Two tyrosines sit on this target with a single cysteine between them, each offering a flat aromatic ring that ends in a polar hydroxyl. What should a binder place against such a pair: grease, charge, or some of each? The target is a GST N-terminal domain-containing protein from Gammaproteobacteria, and the binder is a minibinder of 76 residues. Nothing here was measured in a laboratory; the structures and the binding effects alike are computed predictions.

Target sequence: MKPQLALYYSKYCYFCQKVLTFLQHKDMQLELRSTSVPEHAQALMAGGGKTQVPCLRIEHESGEVEWMYESDDIIRYLS

Starting binder sequence: SYARFLRRAYRMVKEGRSRRELERYLRELERRVEEYGSYDAMFAAALLLIYLRDPSVDIDETFRDMLRMLRERLAQ

The predicted pose of the binder on its target:
Amino acid sequence: MKPQLALYYSKYCYFCQKVLTFLQHKDMQLELRSTSVPEHAQALMAGGGKTQVPCLRIEHESGEVEWMYESDDIIRYLS
Amino acid sequence: SYARFLRRAYRMVKEGRSRRELERYLRELERRVEEYGSYDAMFAAALLLIYLRDPSVDIDETFRDMLRMLRERLAQ
């Protein structure tokens, strides 16, 4: 029942820092994928359809993958 | 000494420093982030990048939010 989560982010992105600060405040750990790594940037574009960050990749137990954009939505989902 | 780099970046914007001056400080901050991993310098760099892209941004609100986030990151 637990999806696999990965957060795509960029270091100097204000909205990415909002999500990262939320994760730290909740002592929540999930996989972080910086778009400074070309493989991560390519995966984000190919899967999510846009290079925008932050983006939460949600892989459900079924194998379905969801790409959630917008920092407020991501924070709400992880709350 | 709390948030030294972020406060300086904010002050430079409020003082009306030129784009060239802000960009020079931004490069210094980026070097510090890469070499030392400083959260303070990282938030300062982010503030300058936001302002340089769109000077009409509410920089006061952005600064206050960044101070809060930096405090949370340093409390670890």
């Amino acid at each position: 029942m637990k999806p696999q989560l990965a957060l795509y982010y960029s270091k100097y992105c204000y909205f990415c820092q909002k999500v990262l600060t939320f994760l730290q405040h909740k002592d929540m750990q999930l996989e972080l994928r910086s778009t400074s790594v070309p493989e991560h940037a390519q995966a984000l574009m190919a899967g999510g359809g846009k290079t925008q960050v932050p983006c939460l990749r949600i892989e459900h137990e079924s194998g379905e993958v969801e790409w959630m954009y917008e920092s407020d939505d991501i924070i709400r989902y992880l709350s | 000494s709390y948030a030294r780099f972020l406060r300086r970046a904010y002050r430079m914007v409020k003082e009306g420093r030129s784009r060239r001056e802000l960009e020079r400080y931004l490069r210094e901050l980026e070097r510090r982030v890469e070499e030392y991993g400083s959260y303070d310098a990282m938030f300062a760099a982010a503030l300058l990048l936001i302002y340089l892209r769109d000077p009409s941004v509410d920089i006061d609100e952005t600064f206050r939010d960044m101070l809060r986030m930096l405090r949370e990151r340093l409390a670890q």

The tyrosines are the target's Y12 and Y14. Around them lie K11, Q17, K18, T21 and Q24, a mostly polar and partly positive neighborhood. The binder reaches them with three helices. Helix 2 brings E30 and V33 to Y12, and E34 to K11 in a salt bridge. Helix 3 lays M42, A45 and L49 on Y12, F43 on Q17, and I50 on Y14. Helix 4 sets D65, M66 and M69 on Y14, then runs on to T21 and Q24 with E72 and R73. This design is the first baseline, and each round changes whatever baseline stands at the time.

### Round 1: D65E and E72D

What happens when two acids on helix 4 trade lengths, D65 growing by one carbon and E72 shrinking by one? The pair is predicted to bind worse than the baseline, which stays. In the baseline, the binder's D65 hydrogen-bonds to the target's Y14 and packs on it, while E72 packs on T21 and hydrogen-bonds to Q24 through its backbone. With both substitutions the model can't place the complex with confidence, so no new contacts can be read. Charge is unchanged, so side-chain length is the likely issue, but this round can't say at which position.

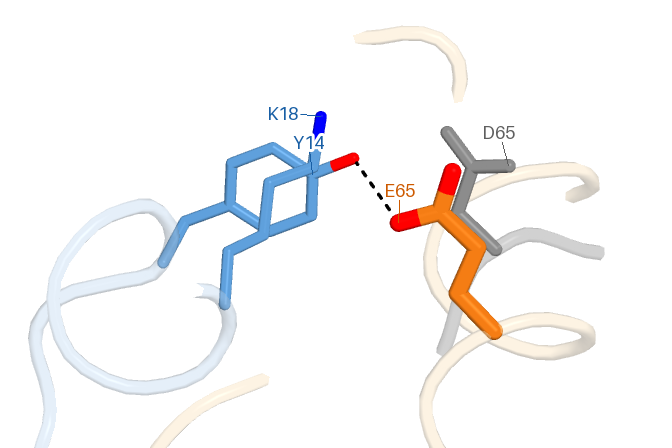
Close-up of D65E, with the old side chain in gray, the new one in orange and the target's Y14 and K18 in blue. Here and below, any dashes link polar atoms that lie close in one sampled model; the text counts only contacts that most of the models share.

### Round 2: L74N

L74 lies near the end of helix 4 and has no steady contact with the target. Does it matter if this greasy residue becomes a polar asparagine? By the model, it does: L74N is less likely to bind, and the baseline is kept. The interface contacts don't explain the loss, since L74 makes none and the new complex has no trustworthy pose. Perhaps the leucine supports the binder's own fold, which a polar side chain would serve less well, but that is only an inference.

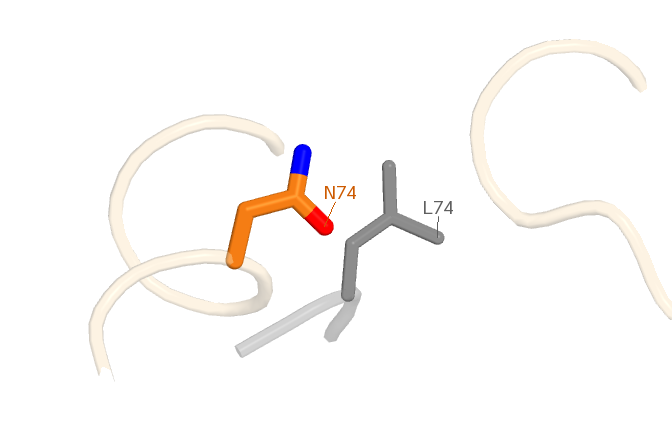
Close-up of L74N, with no target residue near enough to be drawn.

### Round 3: L52R

Now the same kind of question on helix 3. L52 also has no steady target contact, so can it become a long, positively charged arginine? The result is a predicted loss, and L52 stays in the baseline. Again there is no lost contact to blame, and the model doesn't settle on a reliable arrangement for R52. Putting a charge where a greasy side chain was may disturb the binder itself, though the contacts can't show it.

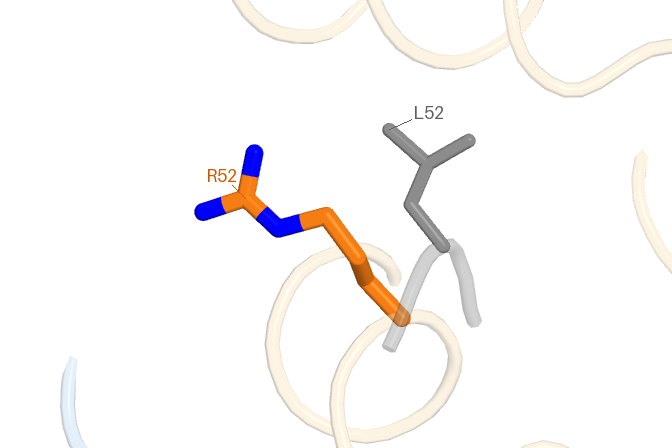
Close-up of L52R, with no target residue near enough to be drawn.

### Round 4: D65E

What does the longer acid at position 65 do with E72 left alone? This single substitution is predicted to bind worse, so D65 remains. The aspartate's hydrogen bond to the target's Y14 and its packing there are the contacts at stake, and the modelled position of E65 is too uncertain to show what replaces them. Since the charge is the same, the extra length probably suits this spot poorly. Round 1 therefore contained at least one harmful change, while the effect of E72D alone stays unknown.

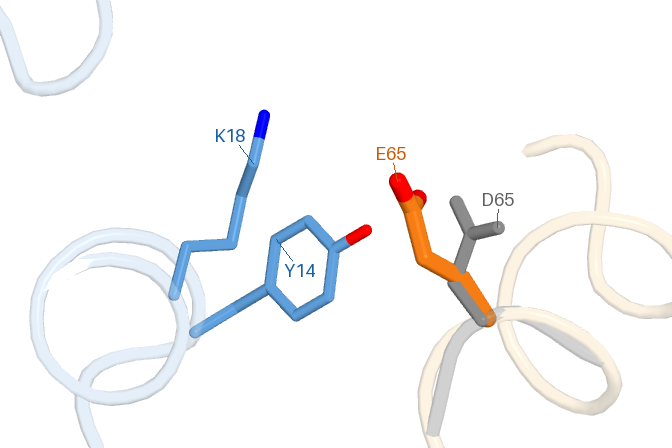
Close-up of D65E, the variant laid onto the earlier design's pose, with the target's Y14 and K18 drawn.

### Round 5: M69I

M69, one helical turn after D65, packs on the target's Y14, K18 and T21. Would isoleucine, equally greasy but shorter and branched, do the same job? The model says it is less likely to bind, and methionine holds its place. No dependable pose emerges for I69. Greasiness is preserved, so the likelier problem is shape: a long, flexible side chain may be better able to serve three target residues at once.

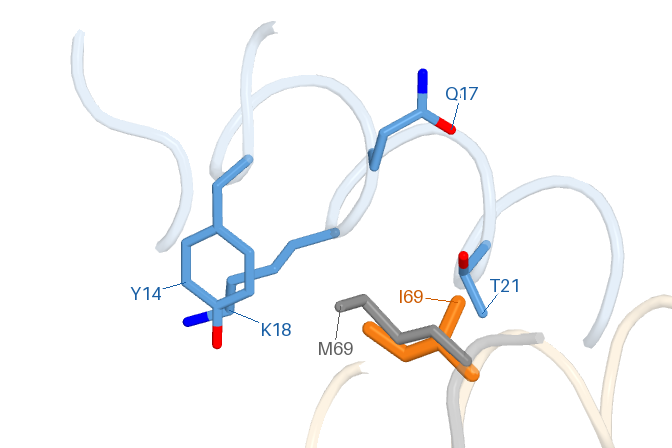
Close-up of M69I, the variant laid onto the earlier design's pose, with the target's Y14, Q17, K18 and T21 drawn.

### Round 6: M42R and D54N

M42 opens the helix 3 contacts, touching the target's K11, Y12 and Q17. D54 sits in a loop without a steady target contact. What if M42 becomes arginine while D54 loses its charge as asparagine? Together they bring a predicted loss, and neither is carried forward. The model is unsure where the altered binder sits. Arginine's positive charge beside the target's positive K11 is a plausible cause, but D54N came along too, so the blame can't be assigned.

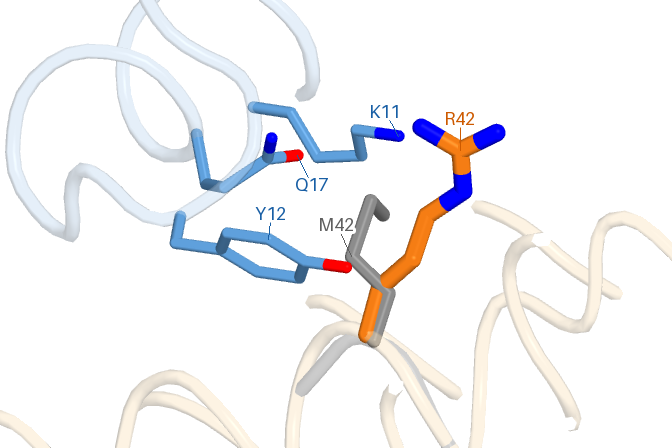
Close-up of M42R, the variant laid onto the earlier design's pose, with the target's K11, Y12 and Q17 drawn.

### Round 7: A46F

A46 on helix 3 only grazes the target's Y12. Could a large aromatic ring there make more of that tyrosine? A46F is predicted to bind worse than the baseline, which keeps its alanine. Whatever the ring might have gained, the model gives no confident placement that shows it. Phenylalanine is far bulkier than alanine, and there may simply not be room for it.

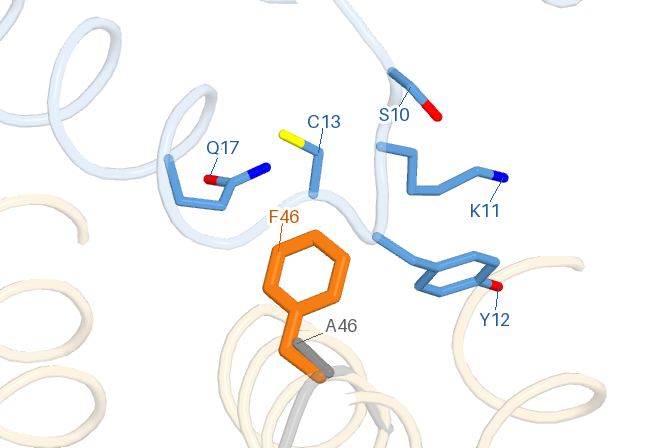
Close-up of A46F, the variant laid onto the earlier design's pose, with the target's S10, K11, Y12, C13 and Q17 drawn.

### Round 8: E30V and V33A

On helix 2, the binder's E30 and V33 both pack on the target's Y12. What if the first gives up its charge for a valine and the second shrinks to alanine? The prediction is a large loss, and both original residues stay. With no reliable pose for the pair, the new contacts can't be read. Alanine offers less greasy surface than valine, and V30 lacks glutamate's length and charge; either change could contribute, and this round doesn't separate them.

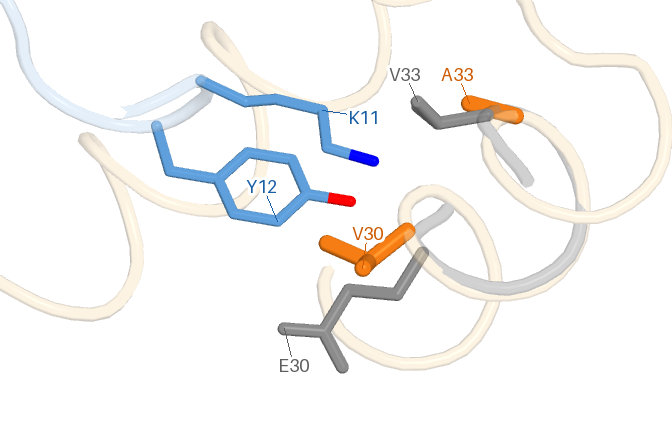
Close-up of E30V and V33A, the variant laid onto the earlier design's pose, with the target's K11 and Y12 drawn.

### Round 9: T62V

T62 lies on helix 4, one turn before D65, with no steady contact to the target. What does swapping its hydroxyl for a methyl do? T62V is predicted to bind far better, and it becomes the new baseline. V62 now packs on the target's Y14, where the threonine had no lasting hold. One contact goes the other way: the backbone hydrogen bond from R73 to Q24 disappears. A likely reading is that the greasier side chain suits the tyrosine's ring, and that this outweighs the lost bond.

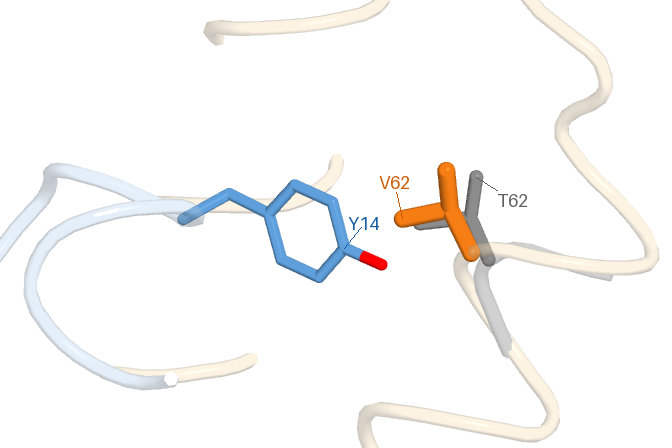
Close-up of T62V, with the target's Y14 drawn.

### Round 10: S38D and I50L

With V62 in place, what do two more substitutions do: S38D in a loop away from the target, and I50L on helix 3 against Y14? The pair is more likely to bind, by the model, and both join the baseline. Yet the contacts hardly explain it. D38 touches the target no more steadily than S38 did, and L50 packs on Y14 just as I50 did. Leucine may fit the ring a little differently, but the gain belongs to the pair, and neither member can claim it.

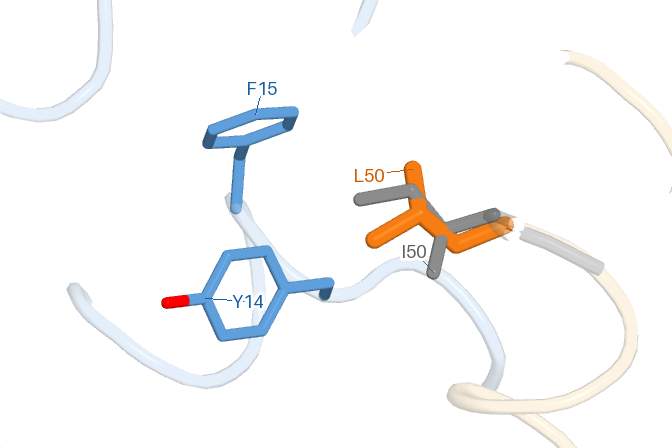
Close-up of I50L, with the target's Y14 and F15 drawn.

### Round 11: M42D

Position 42 returns, this time with a negative charge. Since the target's K11 is positive, might aspartate attract it? M42D is predicted to bind far worse, so methionine stays. The old side chain packed on K11, Y12 and Q17; the new one has no confident placement. Opposite charge near K11 is evidently not enough in the model, perhaps because a short, charged side chain can't replace methionine's greasy cover over Y12.

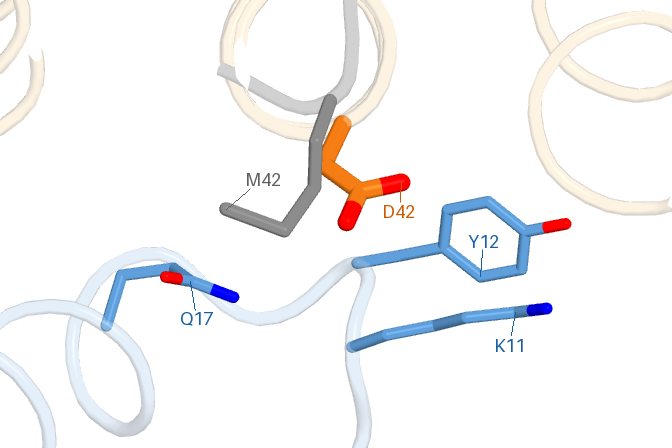
Close-up of M42D, with the target's K11, Y12 and Q17 drawn.

### Round 12: E30V and E34T

What if helix 2 loses two negative charges, E30 to valine and E34 to threonine? A large predicted loss follows, and both glutamates are retained. In the baseline, E30 packs on the target's Y12 and E34 forms a salt bridge with K11. In the variant neither position keeps a steady target contact, and the binder sits in a different pose. Threonine carries no charge, so it can't make that salt bridge, but the shared change leaves the two effects tangled.

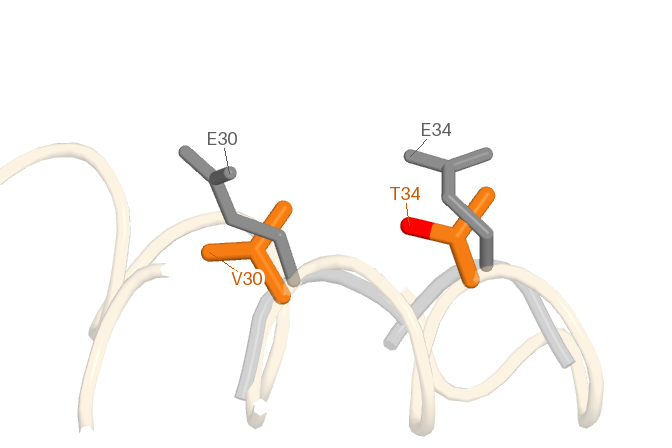
Close-up of E30V and E34T, the old binder laid onto the new pose, with no target residue near enough to be drawn.

### Round 13: V33H

Would an aromatic but more polar histidine at V33 pair well with the target's Y12? By the model, V33H is far less likely to bind, and the valine remains. H33 has no steady contact with the target, and the whole binder shifts to another pose. A larger, more polar side chain probably fits poorly where a compact greasy one packed on the tyrosine.

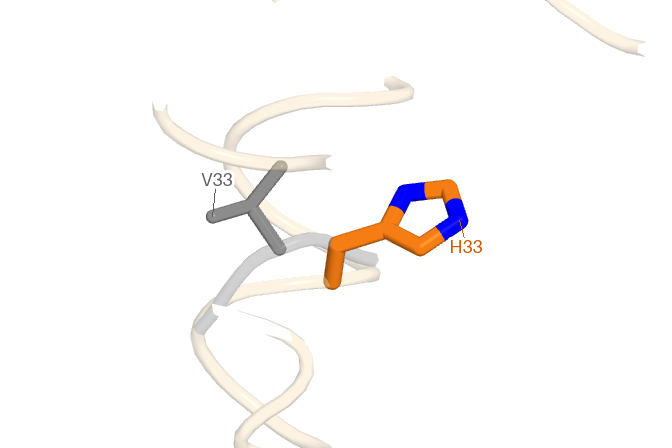
Close-up of V33H, the old binder laid onto the new pose, with no target residue near enough to be drawn.

### Round 14: M42I and V62I

Both positions now get isoleucine: M42, on K11, Y12 and Q17, and V62, on Y14. Does staying greasy at both preserve the binding? The prediction is essentially unchanged, so the baseline stays as it was. I42 still packs on K11 and Y12 but gives up Q17, and I62 still packs on Y14. Elsewhere, the salt bridge from E34 to K11 and M69's packing on Q17 are lost. Keeping grease on both tyrosines may offset those losses, though the pair can't show each substitution's share.

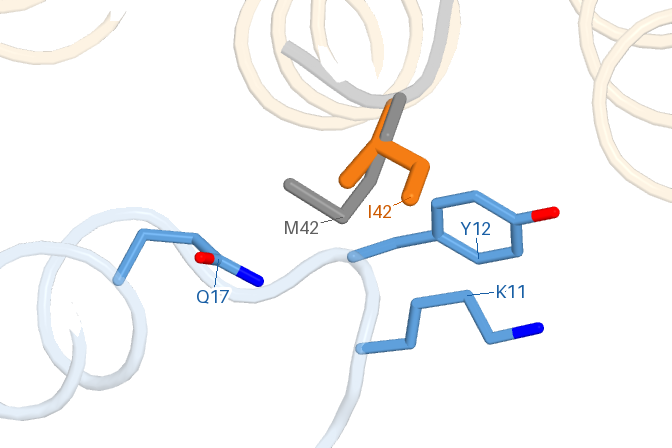
Close-up of M42I, with the target's K11, Y12 and Q17 drawn.

### Round 15: A46V and R73L

In the current baseline, the binder's A46 packs on Y12, and R73, near the end of helix 4, hydrogen-bonds to the target's Q17, T21 and Q24. What if A46 grows modestly to valine and R73 becomes leucine? The two together are predicted to bind far worse, and neither is adopted. V46 actually touches more of the target, reaching Y12, Y14 and Q17, but L73 has no steady contact and the pose is different. Leucine's side chain can't hydrogen-bond, which may be costly among these polar residues, though A46V could share the blame.

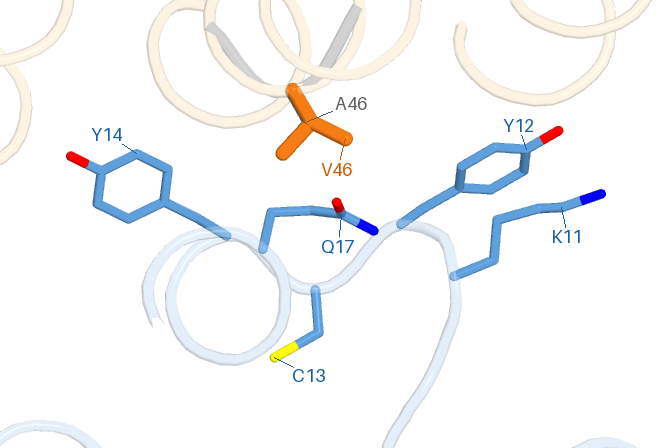
Close-up of A46V, the old binder laid onto the new pose, with the target's K11, Y12, C13, Y14 and Q17 drawn.

### Round 16: L50Y and M69E

Two residues that pack on the target's Y14 change at once: L50 to tyrosine, and M69 to glutamate, with positive K18 nearby. Can a ring and a charge stand in for grease? This is a large predicted loss, and the baseline keeps both residues. No trustworthy pose shows what Y50 and E69 would touch. M69 had covered Y14, Q17, K18 and T21, and a charged side chain is probably a poor substitute for that greasy packing, but L50Y may matter just as much.

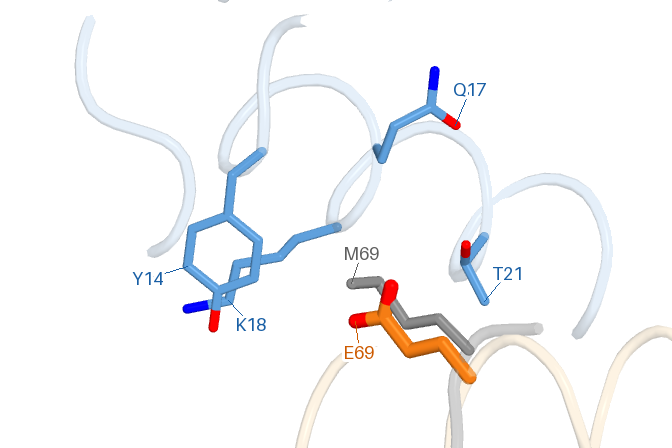
Close-up of M69E, the variant laid onto the earlier design's pose, with the target's Y14, Q17, K18 and T21 drawn.

### Round 17: F43L and R73Q

F43 on helix 3 packs on the target's Q17, and R73 bonds to Q17, T21 and Q24. Are a smaller greasy residue and a shorter polar one enough? The pair is predicted to bind worse, and the baseline stands. L43 only just meets Q17, Q73 has no steady contact, and the neighboring E72 loses both its packing on T21 and its backbone hydrogen bond to Q24. Glutamine can hydrogen-bond, but it is shorter than arginine and uncharged, so it may not reach. How much F43L adds is unclear.

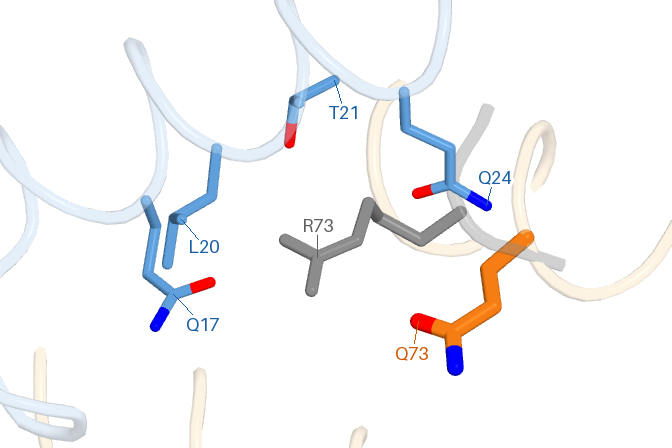
Close-up of R73Q, with the target's Q17, L20, T21 and Q24 drawn.

### What the target wants

The best design overall is the starting binder with T62V, S38D and I50L, predicted to bind far better than the start.

Final binder sequence: SYARFLRRAYRMVKEGRSRRELERYLRELERRVEEYGDYDAMFAAALLLLYLRDPSVDIDEVFRDMLRMLRERLAQ

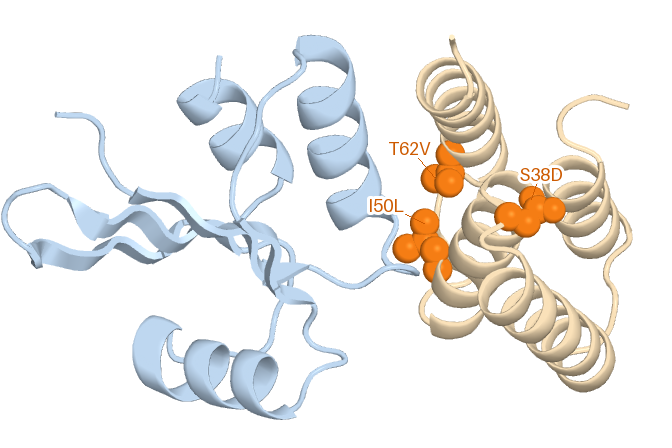
The whole final complex, with the target in pale blue, the binder in pale orange and the side chains that differ from the start as orange spheres.

So what do the predictions favor? Over Y12, they favor greasy side chains at 33 and 42. Valine at 33 outdoes histidine, and at 42 both charged replacements go with losses, while isoleucine, tried alongside V62I, holds level. Over Y14, they favor a greasy residue at 62, the clearest single gain, with D65 kept at its exact length for its hydrogen bond. Position 50 carries leucine well, though its own share of the gain is unproven. Position 69 favors a long, flexible methionine over isoleucine.

The polar edge wants something else. R73 reaches Q17, T21 and Q24, and both replacements lose those contacts, though each came with a partner. E30 and E34 look worth keeping beside Y12 and K11, with the same caution, since neither was changed alone.

What should be avoided? A large ring at 46, charge at 42, and the assumption that residues away from the target are free to change: L52R and L74N are both predicted to weaken binding without removing a single steady contact.